Side-chain replacements in a minibinder against adenylate kinase

The target is adenylate kinase from Synechococcus sp.

Target sequence: MPRLIFLGPPGAGKGTQAERLAAIYHTPKISTGDLLRAEVKAQTPLGCQAKVYMDAGELVPDEVLIGMVKGQLQQSPEQGWILDGFPRTLAQAEALEELLQELGQDYDYVLNLEVPDEVVVARLLARGKEQGRSDDADRSVILKRLEVYRQQTAPLIDFYEAKGRLQRVNGNQPMESVQEHLQALLEGFRRTA

Starting binder sequence: SEEVRALLEDIEDQLDMAYLLIKELMRVGEPEFSNYLMRVYKSNFRQYKEAKRNGASLEELKELKIAVDDLEDMVMDYFEELVEEQFRQ

Predicted starting complex, target first:
Amino acid sequence: MPRLIFLGPPGAGKGTQAERLAAIYHTPKISTGDLLRAEVKAQTPLGCQAKVYMDAGELVPDEVLIGMVKGQLQQSPEQGWILDGFPRTLAQAEALEELLQELGQDYDYVLNLEVPDEVVVARLLARGKEQGRSDDADRSVILKRLEVYRQQTAPLIDFYEAKGRLQRVNGNQPMESVQEHLQALLEGFRRTA
Amino acid sequence: SEEVRALLEDIEDQLDMAYLLIKELMRVGEPEFSNYLMRVYKSNFRQYKEAKRNGASLEELKELKIAVDDLEDMVMDYFEELVEEQFRQ
């Protein structure tokens, strides 16, 4: 079963693609957003810790989110896993390397969904469009955030490229074409549907 | 339907968490981006309320789910960036 890491900016479609692959291979999708919600709702020890920070208006420390990921990776290791939105930083990638070594696991591919900035901007503008607002202000804000994303992600991409695990995927295609491309990359893994 | 109910619950959970995180980002982050995130949240929340009150097709809910996923991704990206900056010091 596959063990995959998705990279890509917001609006690249990585969440949709990760969910699709998870269904095809019966492999759990793991995202820090999903984990944070689930652990807080279930009042797990880590969820309660996170809630204390959020109620105080403080940022949740990275170690809490990493701990949630560790808990998920320990469950059903034979099913594989698909990480979406983690790692987001080089520090998290290094923590993941150590965690996988501890668990006797490895990953198969890092899938970098590549989408031009102008396409991402158009997709994200559609998410917040309201009657009577100028797109120019929101466009500028989104472009600035994409620049920061690119700067923050560059060392992460370099890290995985140096390990020979990075696969670049053209995300500027219809969703079904991206799905077919991803399934072609994963042809060696067994399908259950 | 069960699939519609499951999607509505997922969307509600995502929006509730996004709201809490965006409020924090408005306190500690860049005002222009945090305000943009709040506007996206309000738009998605309005669509969620409409769908819950008046019913929505599965297709409509899947489109809303994609938009809420994009919002969550933006929120989490920015949140983690600020965490890294804070803990580097």

All structures and outcomes here come from computation, and none has been measured in an experiment.

Problem 1. The starting design is the first reference. How does it fare with F79L and F87R, both in helix 3?

Solution. The variant ranks higher and becomes the reference. Leu79 keeps the contact Phe79 had with target Leu59 but loses Val60, while Arg87 gives up the packing of Phe87 against target Pro61. Elsewhere, binder Arg39 and Lys65 gain salt bridges to target Glu130 and Asp34, respectively. These may help, but the local losses do not explain the improvement, and neither replacement can be credited alone.

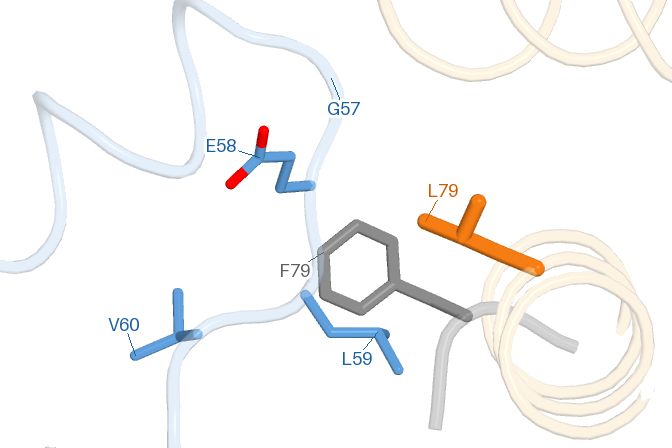
F79L is shown with the old side chain in gray, the new one in orange, and target Gly57, Glu58, Leu59 and Val60 in blue. The close-ups each come from a single predicted structure, whose polar contacts are dashed; only those that persist from model to model count as bonds in the text.

Problem 2. What follows from K62T and Y78L in helix 3?

Solution. The ranking hardly moves, so the reference stays. Thr62 lacks the charge that paired Lys62 with target Glu19, and Leu78 only grazes target Arg145, against which the tyrosine rested. New packing elsewhere, including binder Leu21 against target Met54, may offset these losses.

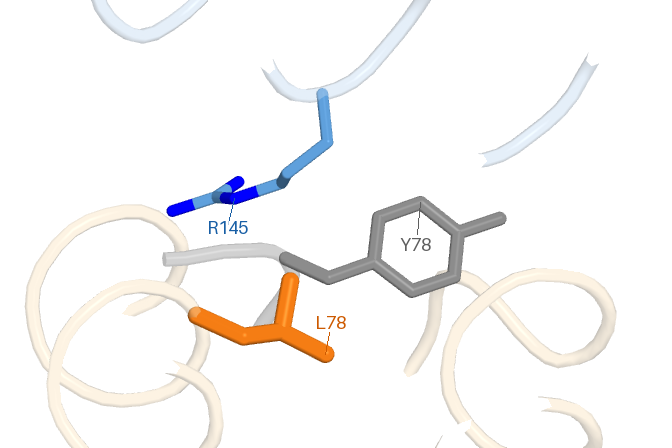
Y78L is shown beside target Arg145.

Problem 3. How does a trial combining E30A, in a loop, with M76F, in helix 3, compare?

Solution. It ranks about level and is set aside. Ala30 loses the salt bridge from Glu30 to target Lys144. Phe76 lies against target Arg88, which Met76 only brushed. The loss and gain could cancel, or both could matter little.

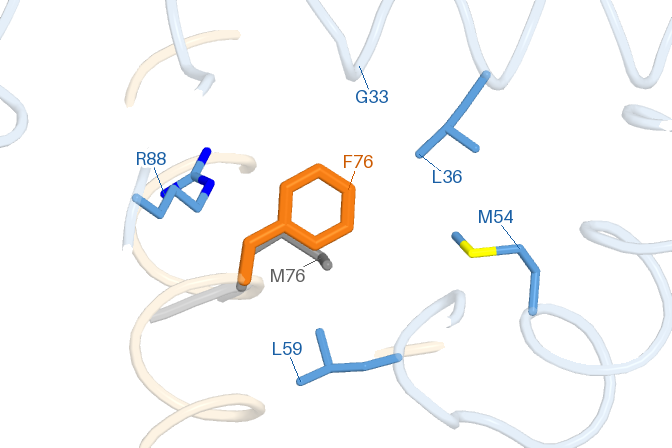
M76F is shown with target Gly33, Leu36, Met54, Leu59 and Arg88.

Problem 4. What is the effect of E24V in helix 1?

Solution. The design ranks better, and Val24 is carried forward. In the reference, Glu24 makes only glancing contact with target Gly57, whereas valine settles against Met54, Gly57 and Glu58. Nearby, binder Met17 gains packing with target Leu36 and Val40, and binder Leu21 with Leu36. A compact nonpolar side chain probably suits this largely hydrophobic patch better than a carboxylate, particularly beside the target's acidic Glu58.

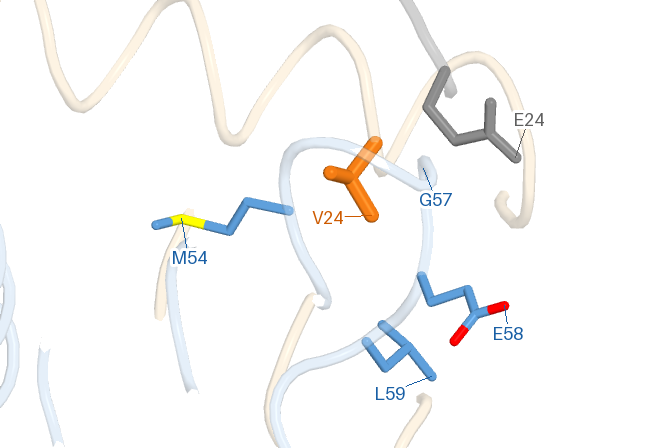
E24V is shown with target Met54, Gly57, Glu58 and Leu59.

Problem 5. Does D73E, which lengthens an acidic side chain in helix 3, change the ranking?

Solution. It makes no real difference, and Asp73 stays. Both acids touch target Pro10, pair with Lys14 and sit near the like-charged Asp84. Glutamate loses the salt bridge to target Arg88, though a new hydrogen bond from binder Glu80 to target Thr32 may compensate.

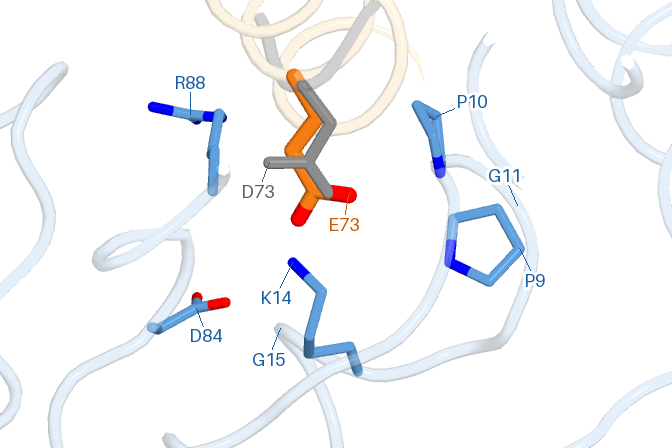
D73E is shown among target residues including Pro10, Lys14, Asp84 and Arg88.

Problem 6. What happens when I66E puts a charge into helix 3?

Solution. The variant ranks much like the reference and is not kept. Ile66 skims target Thr16 and Arg127, and glutamate adds only equally faint contacts with Arg123 and Met175. Despite the nearby arginines, no salt bridge forms, which may be why the charge brings no benefit.

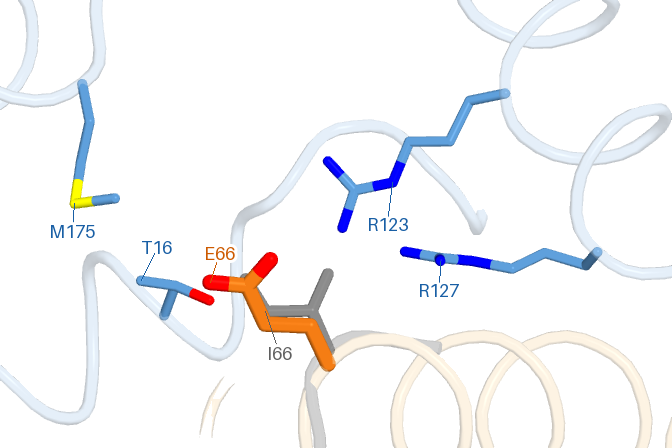
I66E is shown with target Thr16, Arg123, Arg127 and Met175.

Problem 7. How does R46K, an exchange of basic residues in helix 2, fare?

Solution. The rank is essentially unchanged, so Arg46 remains. Arginine lies against target Glu130 and forms a salt bridge with it, while lysine finds no lasting partner. This suggests that the pairing contributes little.

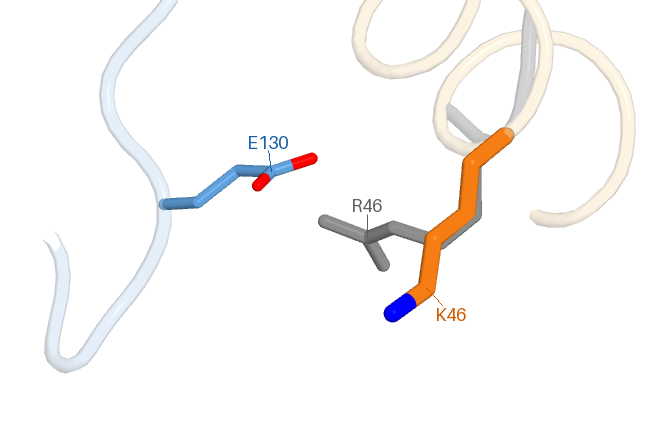
R46K is shown beside target Glu130.

Problem 8. What comes of R39W in helix 2 together with V83M in helix 3?

Solution. The pair ranks about the same, and neither is retained. Trp39 still touches target Arg133 and removes the like-charge proximity of Arg39, but sacrifices the salt bridge to target Asp138. Met83 extends valine's contacts with target Leu59 and Asp62 to Val60 and Leu65. The wider packing may merely balance the lost charge pair.

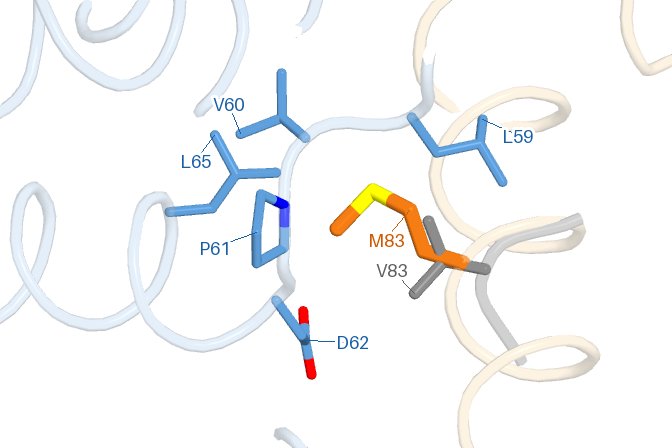
V83M is shown with target Leu59, Val60, Pro61, Asp62 and Leu65.

Problem 9. Where does a variant with I66L and L79H, both in helix 3, rank?

Solution. It ranks higher and takes over as the reference. Leu66 rests against target Arg127, which isoleucine scarcely reached. Leu79 had only a marginal contact with target Leu59, but His79 packs against Leu59 and Val60 and hydrogen-bonds to the Val60 backbone. The original Phe79 also touched both residues, so histidine's distinctive offering may be a ring that can also hydrogen-bond. The trial does not separate the two replacements' contributions.

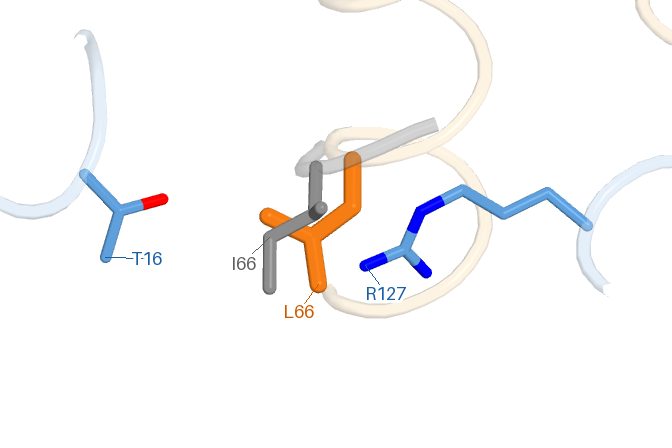
I66L is shown with target Thr16 and Arg127.

Problem 10. What does the branched side chain introduced by M17I do in helix 1?

Solution. The ranking holds steady, and Met17 is kept. Isoleucine preserves the contacts with target Leu36, Arg37 and Val40 but misses Met54, plausibly because it is shorter. Either hydrophobic residue appears to serve this patch.

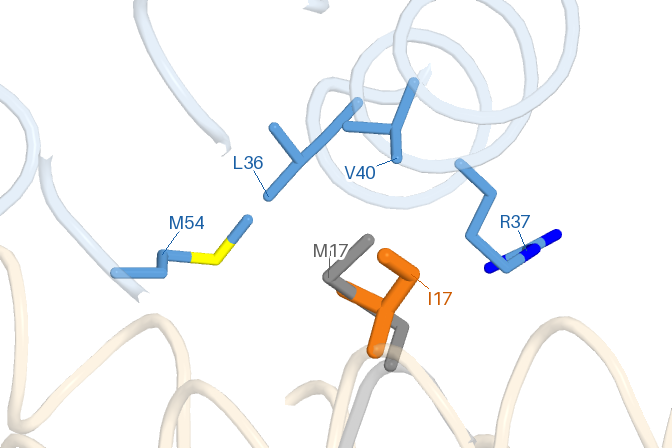
M17I is shown with target Leu36, Arg37, Val40 and Met54.

Problem 11. How do Y36R and Q47L in helix 2 affect the design?

Solution. It ranks on a par with the reference, which stays. Tyr36 packs against target Asp138, Val141 and Ile142; arginine loses Val141 but adds a salt bridge to Asp138, perhaps an even trade. Neither glutamine nor leucine at binder position 47 engages the target consistently.

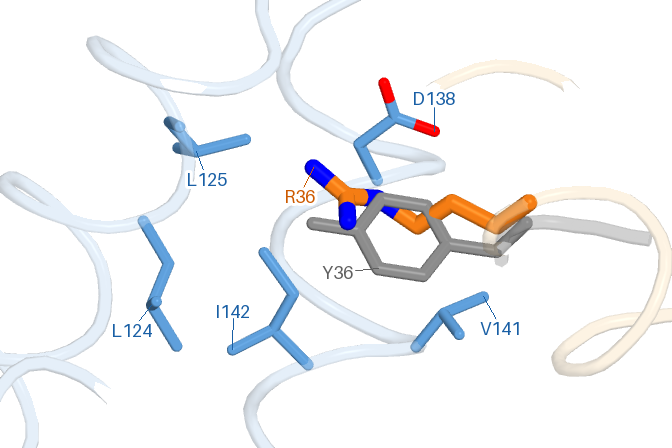
Y36R is shown among target residues including Asp138, Val141 and Ile142.

Problem 12. What is the result of E63K with Y78A in helix 3?

Solution. The variant ranks neither clearly better nor worse and is dropped. Binder position 63 has no stable target contact with either charge. Ala78 gives up most of the tyrosine's contact with target Arg145. Taken with the earlier leucine variant, this suggests that the ring is dispensable.

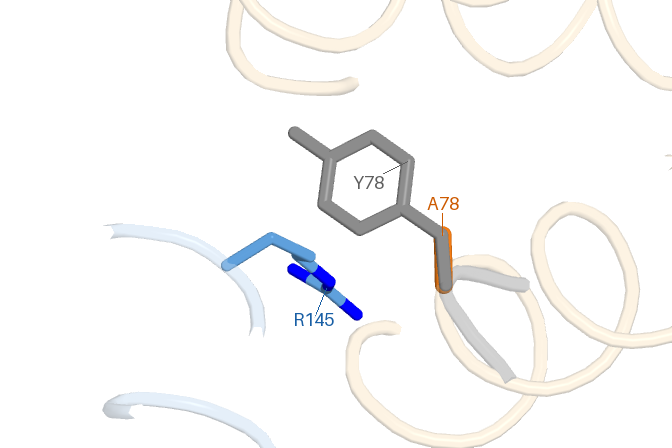
Y78A is shown beside target Arg145.

Problem 13. How does R27H in helix 1 compare with the reference?

Solution. The two rank about equally, so Arg27 remains. Histidine keeps the packing against target Gly57 but loses arginine's hydrogen bond to the Ala56 backbone. That bond therefore seems to add little.

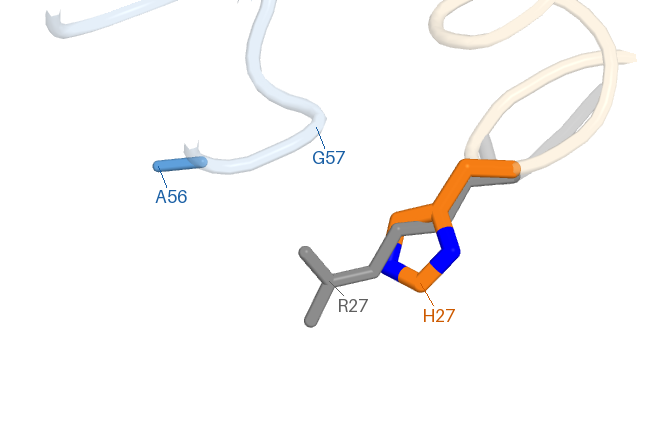
R27H is shown with target Ala56 and Gly57.

Problem 14. What happens with E50W in helix 2 and D70S in helix 3?

Solution. There is no appreciable shift in rank, and the reference stands. Binder position 50 has no persistent target contact before or after. Asp70 hydrogen-bonds to the backbone of target Gly11, packs against Leu124 and Arg127, and forms a salt bridge with Arg127. Serine offers only a hydrogen bond to that arginine. A new bond from binder Asn44 to the target Arg127 backbone may compensate, but the contacts do not fully explain this tolerance.

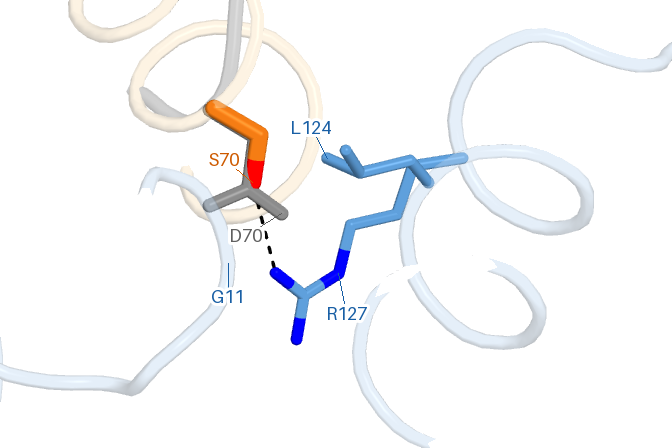
D70S is shown with target Gly11, Leu124 and Arg127.

Problem 15. How does E63K fare when paired with V83F, also in helix 3?

Solution. The combination ranks roughly level and is not carried forward. Binder position 63 again has no steady partner. Val83 now touches only target Leu59, and phenylalanine adds Pro61 and Asp62. As with methionine, extra bulk here brings more contact without an evident advantage.

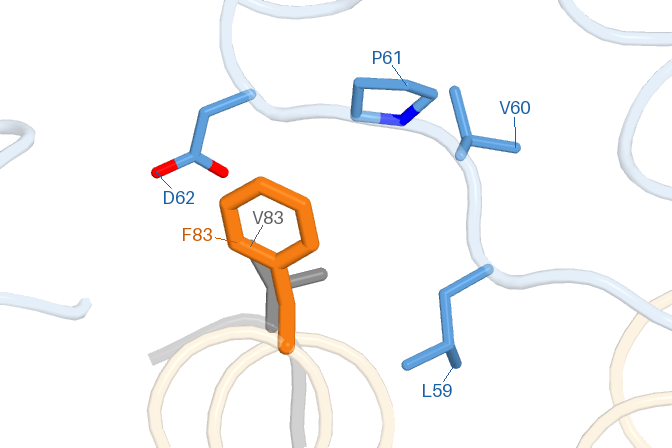
V83F is shown with target Leu59, Val60, Pro61 and Asp62.

Problem 16. What do R27M in helix 1 and E81H in helix 3 do together?

Solution. They leave the rank about where it was, and neither is adopted. Met27 loses the hydrogen bond to the target Ala56 backbone and only brushes Gly57. His81 trades glutamate's salt bridge with target Arg145 for a hydrogen bond, keeps the Gln152 contact, packs against Arg88 and Thr89, and bonds to the Arg88 backbone. Binder Asp77 gains a salt bridge to target Arg145, possibly taking over the role of Glu81.

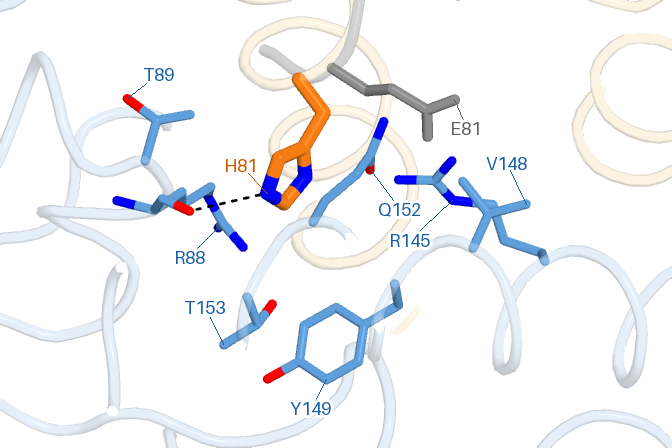
E81H is shown among target residues including Arg88, Thr89, Arg145 and Gln152.

The best design overall is the variant from Problem 9. It carries E24V, I66L, F79H (by way of leucine) and F87R, ranks far better than the start, and has a confidently predicted interface.

Final binder sequence: SEEVRALLEDIEDQLDMAYLLIKVLMRVGEPEFSNYLMRVYKSNFRQYKEAKRNGASLEELKELKLAVDDLEDMVMDYHEELVEEQRRQ

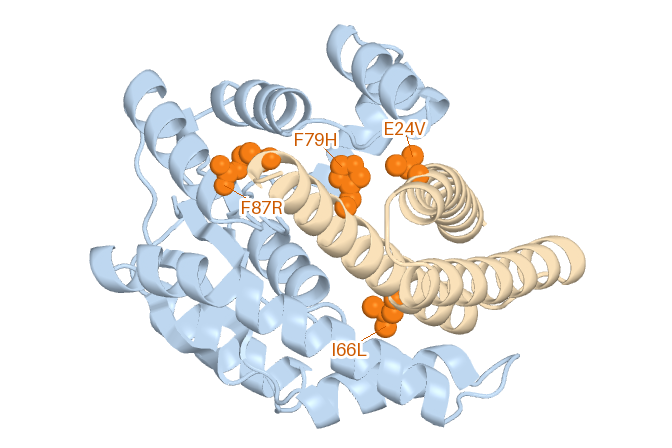
The final complex is shown with the target in pale blue, the binder in pale orange, and side chains that differ from the start as orange spheres.

The predictions favor a nonpolar face on helix 1, with binder Met17, Leu21 and Val24 covering the target surface around Leu36, Val40, Met54 and Leu59. Valine at position 24 is the only improvement traced to a single replacement. In helix 3, they favor Leu66 against target Arg127 together with His79, which packs and hydrogen-bonds at target Val60. Binder Arg87 accompanies an improvement but has no contact to show its value.

In the modelled interface, binder Asp70, Asp73, Asp77 and Glu81 meet the target's basic Lys14, Arg88, Arg127 and Arg145. Binder Phe33, Tyr36 and Met74 supply packing around target Val141, Ile142, Pro10 and Leu124. Several of these binder positions tolerate replacement, so their individual contacts should not be assumed essential.

No trial ranks clearly lower than its reference, so the evidence on what to avoid is limited. The predictions disfavor glutamate at binder position 24, and show no evident reward for added bulk at 76 or 83, a negative charge at 66, or replacements at 47, 50 and 63, which lack lasting contact with the target.